# Designing a minibinder against a MarR-family transcriptional regulator

## The target and its site

The target was a bacterial transcriptional regulator of the MarR family, a group of DNA-binding proteins that typically work as dimers. The sequence modelled may be one domain of it. The binder was a minibinder, a small protein built from three helices and short loops.

Target sequence: MLSKWYTTAMKSTGKPNDPLGRFALSIFWINGLLLRNGDRLTRSIGQSSARWQVLGRVGYQPQTVAQIARDMGHARQSVQRVADVLAKEGLVVYRENLANRRSPLLELTPHGADILRTIYSLNEEWTRHMMTKLNPEQLDVVADALEEIAHIMEADEQQISQHETRKEERL

Starting binder sequence: MELSPFDQMLNSELWKEFQKILKEYYELLMSEGELEVSEDGLTKDEAFDEATRLIKAMKLEFFGVDTN

Modelled complex:
């Protein structure tokens, strides 16, 4: 396995650049690093990146598990598990959703708000440390480019869906 | 027609392995401690390290980037 991998990797070293494929791999790598960092930052207070994402979304406004899952890009079932654990620990509560009684709203408790505040304090210290190593102007440029790419990809998805619908109607 | 490096990657065994490991990593991440290891016997840290190894291998093989 290892020698086969090494041999394959060496054979591919001269290939032309394909910036979109390299970009995709870099996004996966940074996303994983951010999630691992969130786990490290919050472990001492019994939290995690997964819990932080749910707490942060609910802290912005009460919302359903389905809404949180869509925004996080995770399966509904996985977000439901995290939400249930947070509720059992008294960090959130389920509240009646008058618009859809089958989809309760998740809301922070005072204890949940205190935990989220502590998480933000831990993150501020880490951010301050990272900014001694990163260039803020360069980071802004990268963030702007990522947002532009995301908008282009969203627009392309809409065009593909409309084109495929028109083809099916002609059959 | 000839596949682009991106499409060659998507059809590769490295990509199939990466997708499997990435799924296992996310399951461990979201499990809230109910899973100590994946179906392949990996801890969360081991799955992260394997996913990172596979990313670096694909960057080198398909795009010529060495990220030592």
């Amino acid at each position: 396995m290892l020698s086969k991998w090494y041999t394959t990797a060496m054979k591919s070293t001269g290939k032309p650049n394909d910036p979109l494929g390299r970009f995709a791999l870099s996004i996966f790598w940074i996303n994983g690093l951010l999630l691992r960092n969130g786990d490290r930052l919050t472990r001492s207070i019994g939290q995690s990146s997964a819990r932080w994402q749910v707490l942060g979304r609910v802290g912005y406004q009460p919302q359903t598990v389905a809404q949180i899952a869509r925004d996080m890009g995770h399966a509904r079932q996985s977000v439901q598990r995290v939400a249930d654990v947070l509720a059992k620990e008294g960090l959130v509560v389920y509240r009646e959703n008058l618009a859809n009684r089958r989809s309760p709203l998740l809301e922070l408790t005072p204890h949940g708000a205190d935990i989220l505040r502590t998480i933000y304090s831990l993150n501020e210290e880490w951010t301050r440390h990272m900014m001694t190593k990163l260039n803020p102007e360069q980071l802004d440029v990268v963030a702007d480019a990522l947002e532009e790419i995301a908008h282009i990809m969203e627009a392309d998805e809409q065009q593909i869906s409309q084109h495929e619908t028109r083809k099916e109607e002609r059959l | 027609m000839e596949l682009s490096p991106f499409d060659q990657m998507l059809n590769s065994e490295l990509w199939k392995e990466f997708q499997k490991i990435l799924k296992e990593y996310y399951e461990l991440l979201m499990s809230e401690g109910e899973l100590e290891v994946s179906e392949d016997g990996l801890t969360k840290d081991e799955a992260f390290d394997e996913a990172t190894r596979l990313i670096k291998a694909m960057k080198l093989e398909f795009f010529g980037v060495d990220t030592n």

All structures here were computed, and so were the outcomes: the labels express how good an interface was predicted to be, with no experiment behind them.

The site was mostly helical and had two parts. The first ran from the target's D18, in a loop, along a helix to D39. It offered greasy and aromatic side chains (L25, F28, W29, L33, L35) interspersed with charged ones (R22, R36, D39). The second gathered A50, R51, M72, H74, V79, R81, V82 and V85 into a greasy patch edged with arginines.

In the starting model, binder helix 3 covered much of the first part. I55 lay against target L25, F28 and W29, F63 sat near D18 and R22, and D49 formed a salt bridge with R36. On helix 2, M30 filled the second patch, while E32, in the loop that followed, paired with target R51.

## The candidates

### L29->F with F48->H

This candidate, carrying both mutations, was a better predicted binder than the starting design and became the parent. On helix 2, L29 had touched only target L35; F29 also reached S49 and A50. On helix 3, F48 had rested on G32, L33 and R36. H48 gave up L33 but gained a hydrogen bond to R36, plausibly because its ring is polar. The two changes came together, so neither could be credited alone.

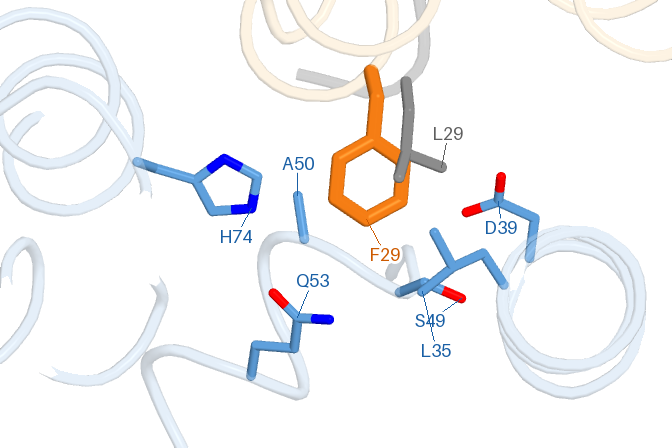
Close-up of L29->F, with the old side chain in gray, the new one in orange and target residues L35, S49, A50 and H74 among those in blue. Dashes in these pictures mark polar contacts in a single prediction; the text counts only contacts that most of the models share.

### F63->Y

This single mutation near the end of helix 3 was predicted to be harmless, neither better nor worse than the parent, which stayed in place. F63 had nestled among target M10, D18, G21, R22 and L25. Y63 kept only G21 and R22 from that group, but its side chain hydrogen-bonded to the backbone of D18. The new polar contact may have offset the lost greasy ones.

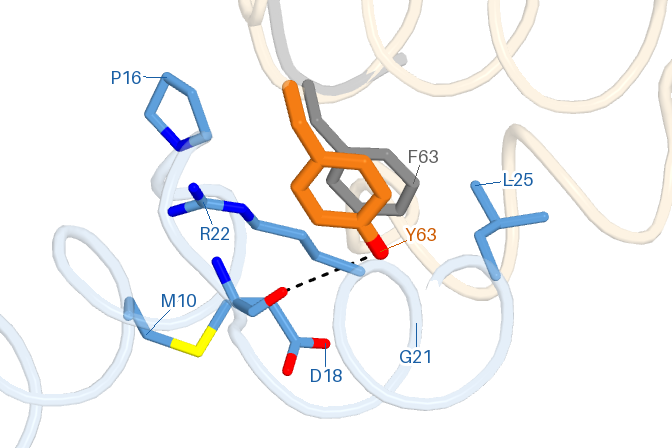
Close-up of F63->Y with target residues D18, G21, R22 and L25 among those drawn.

### Y25->M with D49->Y

Together, these mutations made a poorer predicted binder, and the parent was kept. Y25, on helix 2, had only grazed target L35 and R36, and M25 did no more than graze G32. The larger change was on helix 3, where D49 had held a salt bridge with R36 and Y49 made no lasting contact. Losing that charge pairing is the likelier cause, though the pair was not separated.

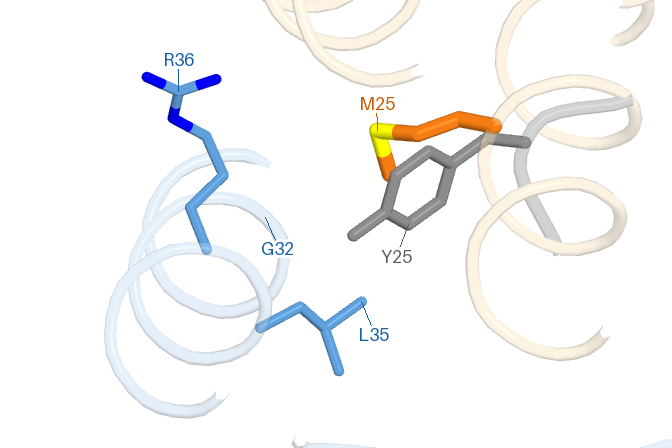
Close-up of Y25->M with target residues G32, L35 and R36.

### F29->Y with H48->T and M58->N

The calculation strongly disfavored this triple mutant, and the parent remained. F29 had packed against target L35, S49 and A50, H48 had bonded to R36, and M58, on helix 3, had covered L25. The model found no reliable placement for the variant, so there were no new contacts to compare. Which mutation did the damage is unknown.

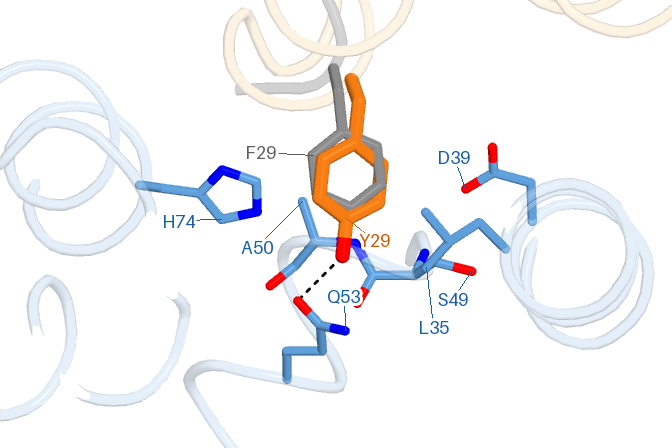
Close-up of F29->Y with target residues L35, S49, A50 and H74 among those drawn.

### M30->A with V65->W

This pair was computed to be highly unfavorable, so neither mutation was carried forward. M30 had filled the space between target M72, H74, S78 and V79, and V65, in the loop after helix 3, had leaned on R22. Again the modelled complex was too uncertain to read. Alanine is much smaller than methionine and could have left that pocket underfilled, but the tryptophan may have contributed too.

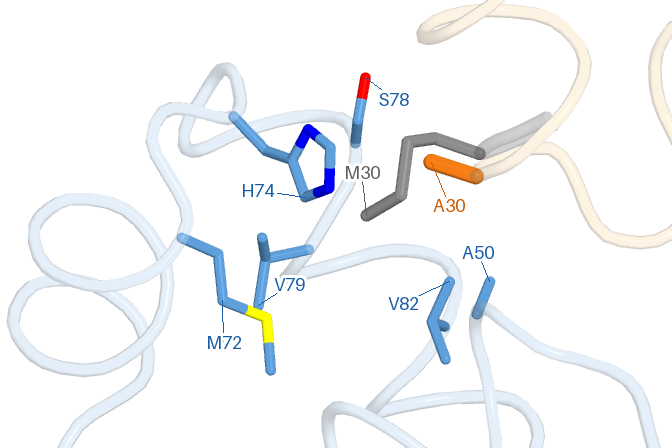
Close-up of M30->A with target residues M72, H74, S78 and V79 among those drawn.

### L22->M with M58->W

With these two mutations the candidate was a far poorer predicted binder, and the parent stood. L22, on helix 2, had pressed on target F28, a contact M22 did not keep. W58 still sat on L25, as M58 had. Elsewhere, binder F6 lost L20 and V65 lost R22. The bulk of tryptophan may have disturbed the neighboring fit, but the contacts cannot apportion blame.

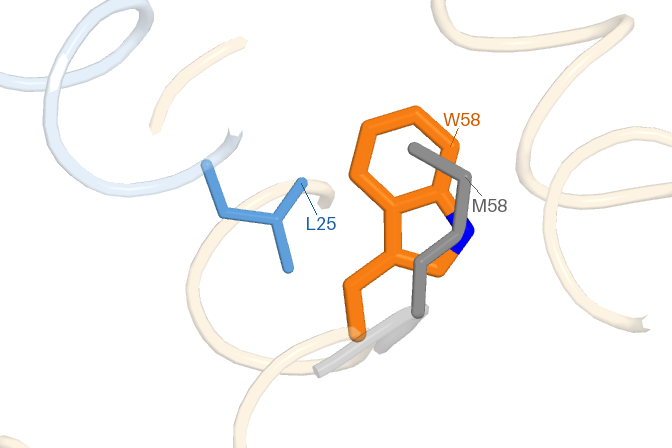
Close-up of M58->W with target residue L25.

### P5->R with K44->Y and V65->F

This triple mutant was predicted to be about as good as the parent, which was retained. R5, at the start of helix 1, still lay against target D18 and added a hydrogen bond to it through its own backbone. On helix 3, K44 had formed a salt bridge with D39; Y44 hydrogen-bonded to D39 instead. F65 kept V65's contact with R22. All three positions held on to their target partners, which fits the unchanged result.

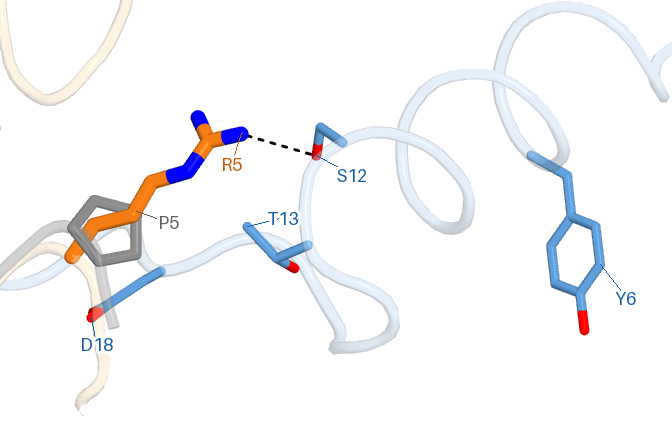
Close-up of P5->R with target residues Y6, S12, T13 and D18.

### Q8->M

Swapping this helix 1 residue was computed to be neutral, and the parent did not change. Neither Q8 nor M8 made a lasting contact with the target. A position that takes no part in the interface would be expected to matter little.

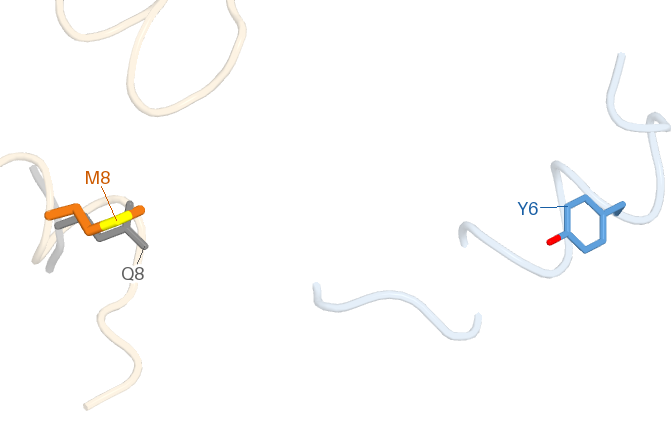
Close-up of Q8->M with target residue Y6.

### F6->L with F63->Y

This combination was favored by the calculation and became the new parent, carrying both mutations forward. On helix 1, L6 kept F6's backbone hydrogen bond to target D18 and its contact with L20, but not the one with G21. Y63 rested on G21 and R22. F63->Y alone had made no difference earlier, so the gain came from F6->L or from the two acting together. The contacts, which shrank slightly, do not explain it.

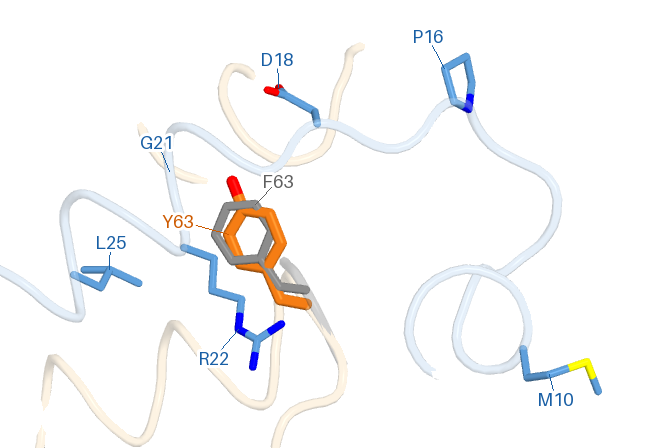
Close-up of F63->Y, made alongside F6->L, with target residues D18, G21, R22 and L25 among those drawn.

### E61->K

This lone mutation on helix 3 was computed to be favorable, and K61 entered the parent. Neither side chain touched the target. At a distance, binder E32 gained contact with target V85 and lost a hydrogen bond to S48. Nothing in the contacts accounts for the improvement.

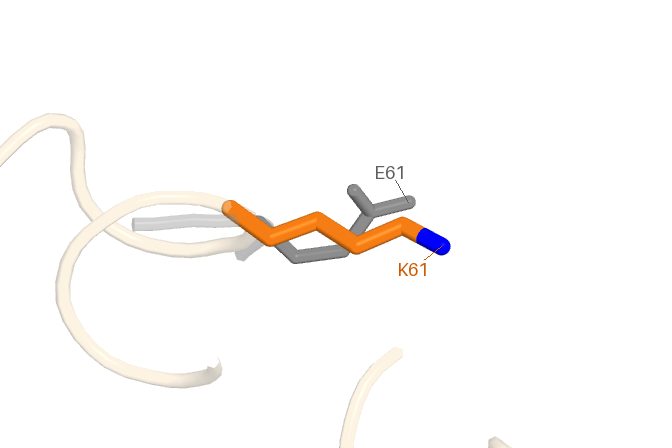
Close-up of E61->K, where no target residue lies close enough to be drawn.

### L6->M with E32->D and I55->M

The three mutations together were predicted to be very harmful, leaving the parent as it was. M6 kept the backbone hydrogen bond to target D18 and touched L20 and G21. D32 still paired with R51 but no longer lay against R51, V82 and V85, probably because aspartate is shorter than glutamate. M55 kept L25 and W29 but lost F28. The losses at 32 and 55 are both suspects.

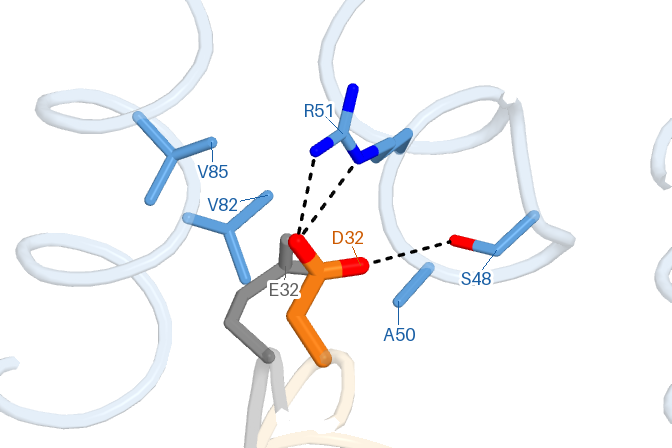
Close-up of E32->D with target residues R51, V82 and V85 among those drawn.

### S4->T with A57->I

The calculation saw no real difference between this candidate and the parent, so the parent was kept. S4, in the loop before helix 1, had hydrogen-bonded to target D18, while T4 only brushed it. On helix 3, neither A57 nor I57 made lasting contact. The hydrogen bond from S4 therefore seemed dispensable, unless A57->I quietly compensated.

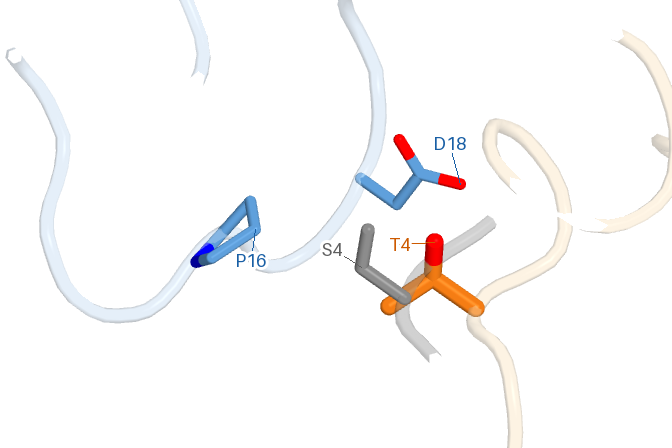
Close-up of S4->T with target residues P16 and D18.

### F18->L with D49->S

This double mutant was a much poorer predicted binder, and the parent held its place. F18, on helix 2, had packed against target F28; L18 made only slight contact with L25 and F28. S49 could not replace D49's salt bridge with R36, since serine carries no charge. D49->Y had also lost that bridge in a disfavored candidate, but here too a second mutation was present.

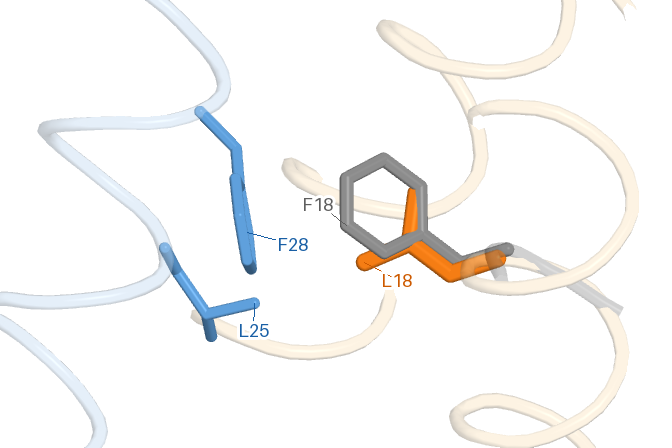
Close-up of F18->L with target residues L25 and F28.

### F29->M with D45->K and I55->W

Combining these mutations was computed to be severely unfavorable, and the parent survived. In the parent, F29 touched target L35, S49, A50 and Q53, D45 made a backbone hydrogen bond to R36, and I55 sat among L25, F28 and W29. No trustworthy arrangement emerged for the variant, so the contacts could not show which change was to blame. A lysine at 45 would put positive charge near R36, one possible problem.

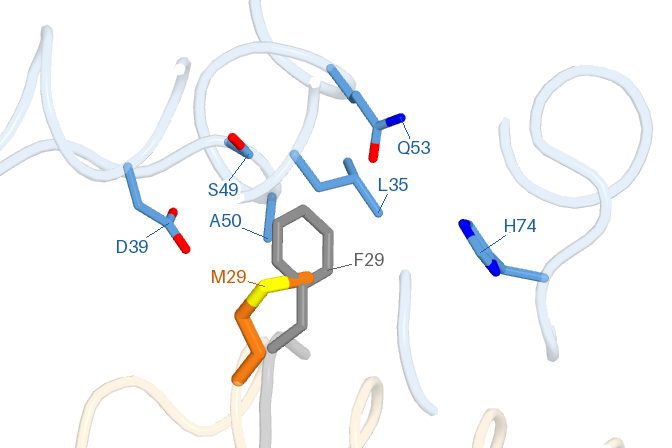
Close-up of F29->M with target residues L35, S49, A50 and Q53 among those drawn.

### F29->L with M30->P

This neighboring pair was predicted to be very harmful, so the parent went unchanged. L29 retained only target L35. P30 lost M30's contacts with M72, H74, S78 and V79, along with its backbone hydrogen bond to R81, and touched V82 instead. Proline suits the middle of a helix poorly, which may have added to the harm, but the two mutations were not tested apart.

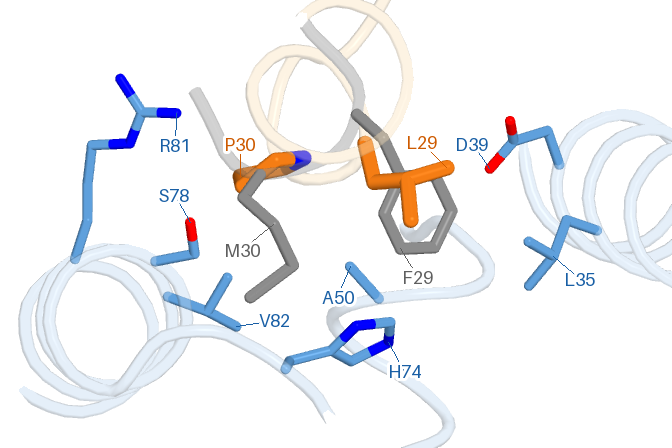
Close-up of F29->L and M30->P with target residues L35, A50, H74, R81 and V82 among those drawn.

### H48->F

Restoring the original phenylalanine on its own gave a poorer predicted binder, and H48 stayed in the parent. F48 regained contact with target L33 and still lay against G32 and R36. What it lost were H48's hydrogen bonds to R36 and to the backbone of G32. Because nothing else was changed, this was direct computed support for histidine, whose polarity probably suits this spot better.

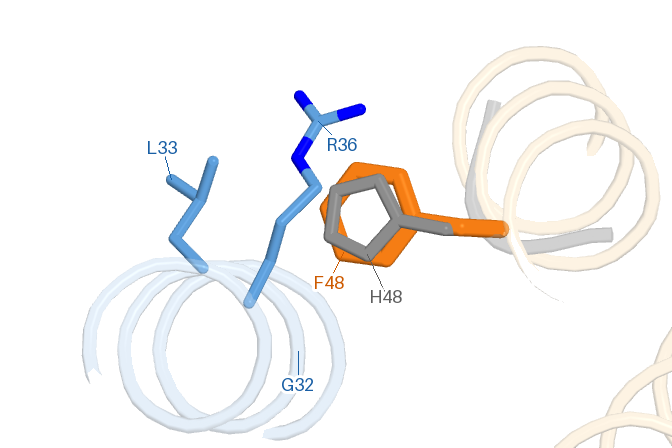
Close-up of H48->F with target residues G32, L33 and R36.

### N11->Q with L35->I and K44->Q

This triple mutant was a better predicted binder and became the parent with all three mutations. Binder positions 11, on helix 1, and 35, in a loop, made no lasting target contact before or after. At 44, lysine's salt bridge with target D39 gave way to a hydrogen bond from glutamine. The contacts do not show why this was an improvement, and no single mutation can claim it.

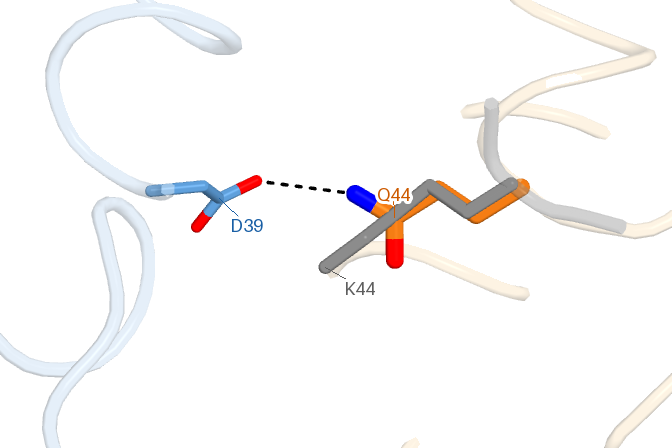
Close-up of K44->Q with target residue D39.

### F29->K with M58->Q

Both mutations replaced greasy side chains with polar ones, and the result was strongly disfavored by the calculation; the parent was kept. F29 had lain against target L35, S49 and A50, and M58 against L25. The variant's placement was too uncertain to supply new contacts. Burying lysine's charge beside L35 and A50 would be expected to cost energy, though M58->Q may share responsibility.

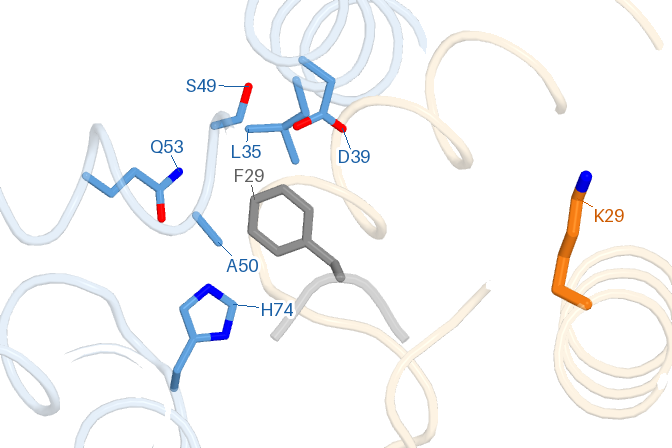
Close-up of F29->K, with the variant laid onto the earlier design's pose and target residues L35, S49, A50 and Q53 among those drawn.

### S31->E with E32->W

This candidate was a far poorer predicted binder, and its mutations were dropped. Residue 31, at the end of helix 2, only skimmed target R81 either way. E32 had paired with R51 and covered R81, V82 and V85, whereas W32 merely skirted R51. The binder also shifted on the target, and M30 lost M72. Losing the negative charge beside R51 is a reasonable explanation, but not an isolated one.

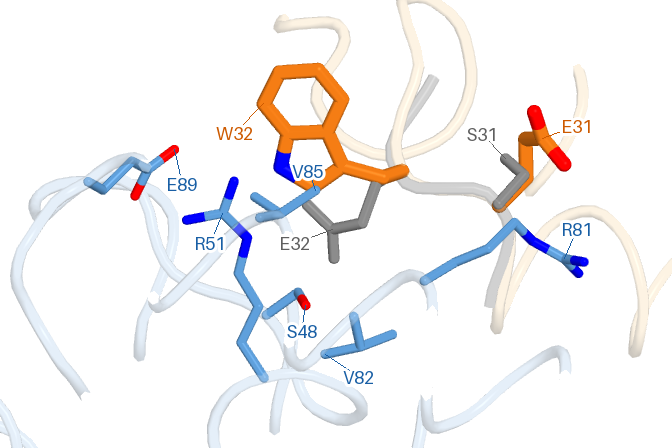
Close-up of S31->E and E32->W with target residues R51, R81, V82 and V85 among those drawn.

## The final design

The best design overall was the parent that had gained N11->Q, L35->I and K44->Q. It also carried F6->L, L29->F, F48->H, E61->K and F63->Y, and was a far better predicted binder than the starting design. Its modelled interface was confident.

Final binder sequence: MELSPLDQMLQSELWKEFQKILKEYYELFMSEGEIEVSEDGLTQDEAHDEATRLIKAMKLKFYGVDTN

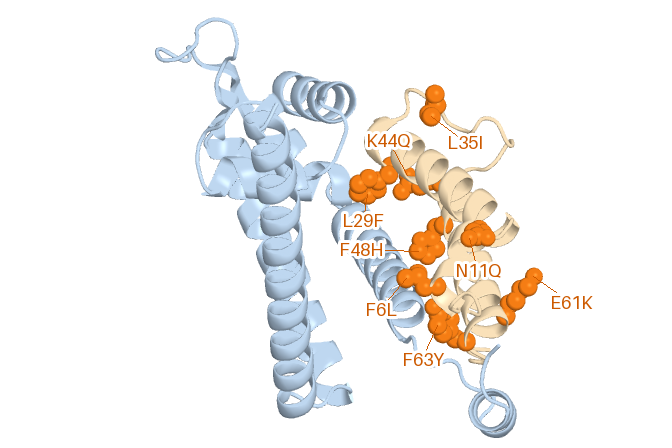
The whole final complex, with the target in pale blue, the binder in pale orange and the side chains that differ from the start as orange spheres.

## What this target wants from a binder

The clearest lesson concerns position 48, facing target G32 and R36. The predictions favor histidine over phenylalanine there, and that comparison was made alone. Next to it, they favor keeping D49 opposite R36: tyrosine and serine both lost the salt bridge in disfavored candidates, though always with another mutation present.

Against target L35, S49 and A50, the predictions favor phenylalanine at 29. Tyrosine, methionine, leucine and lysine all appeared in strongly disfavored combinations. Beside it, M30 suits the greasy patch around M72, H74 and V79, and alanine and proline are best avoided. At 32, glutamate both pairs with R51 and covers V82 and V85; neither aspartate nor tryptophan did both.

Greasy side chains also look worth keeping at 18, 22, 55 and 58, against target L25, F28 and W29. Every change there belonged to a strongly disfavored combination, so the evidence is suggestive, not conclusive.

Other positions allow more freedom. Phenylalanine and tyrosine were equivalent at 63 when compared alone. At 44, lysine, tyrosine and glutamine all kept a polar link to target D39. Leucine at 6 arrived with a gain, and K61 helped on its own in the calculation, but the contacts explain neither. The predictions favor preserving the charge pairs and the greasy core first, and exploring the edges afterwards.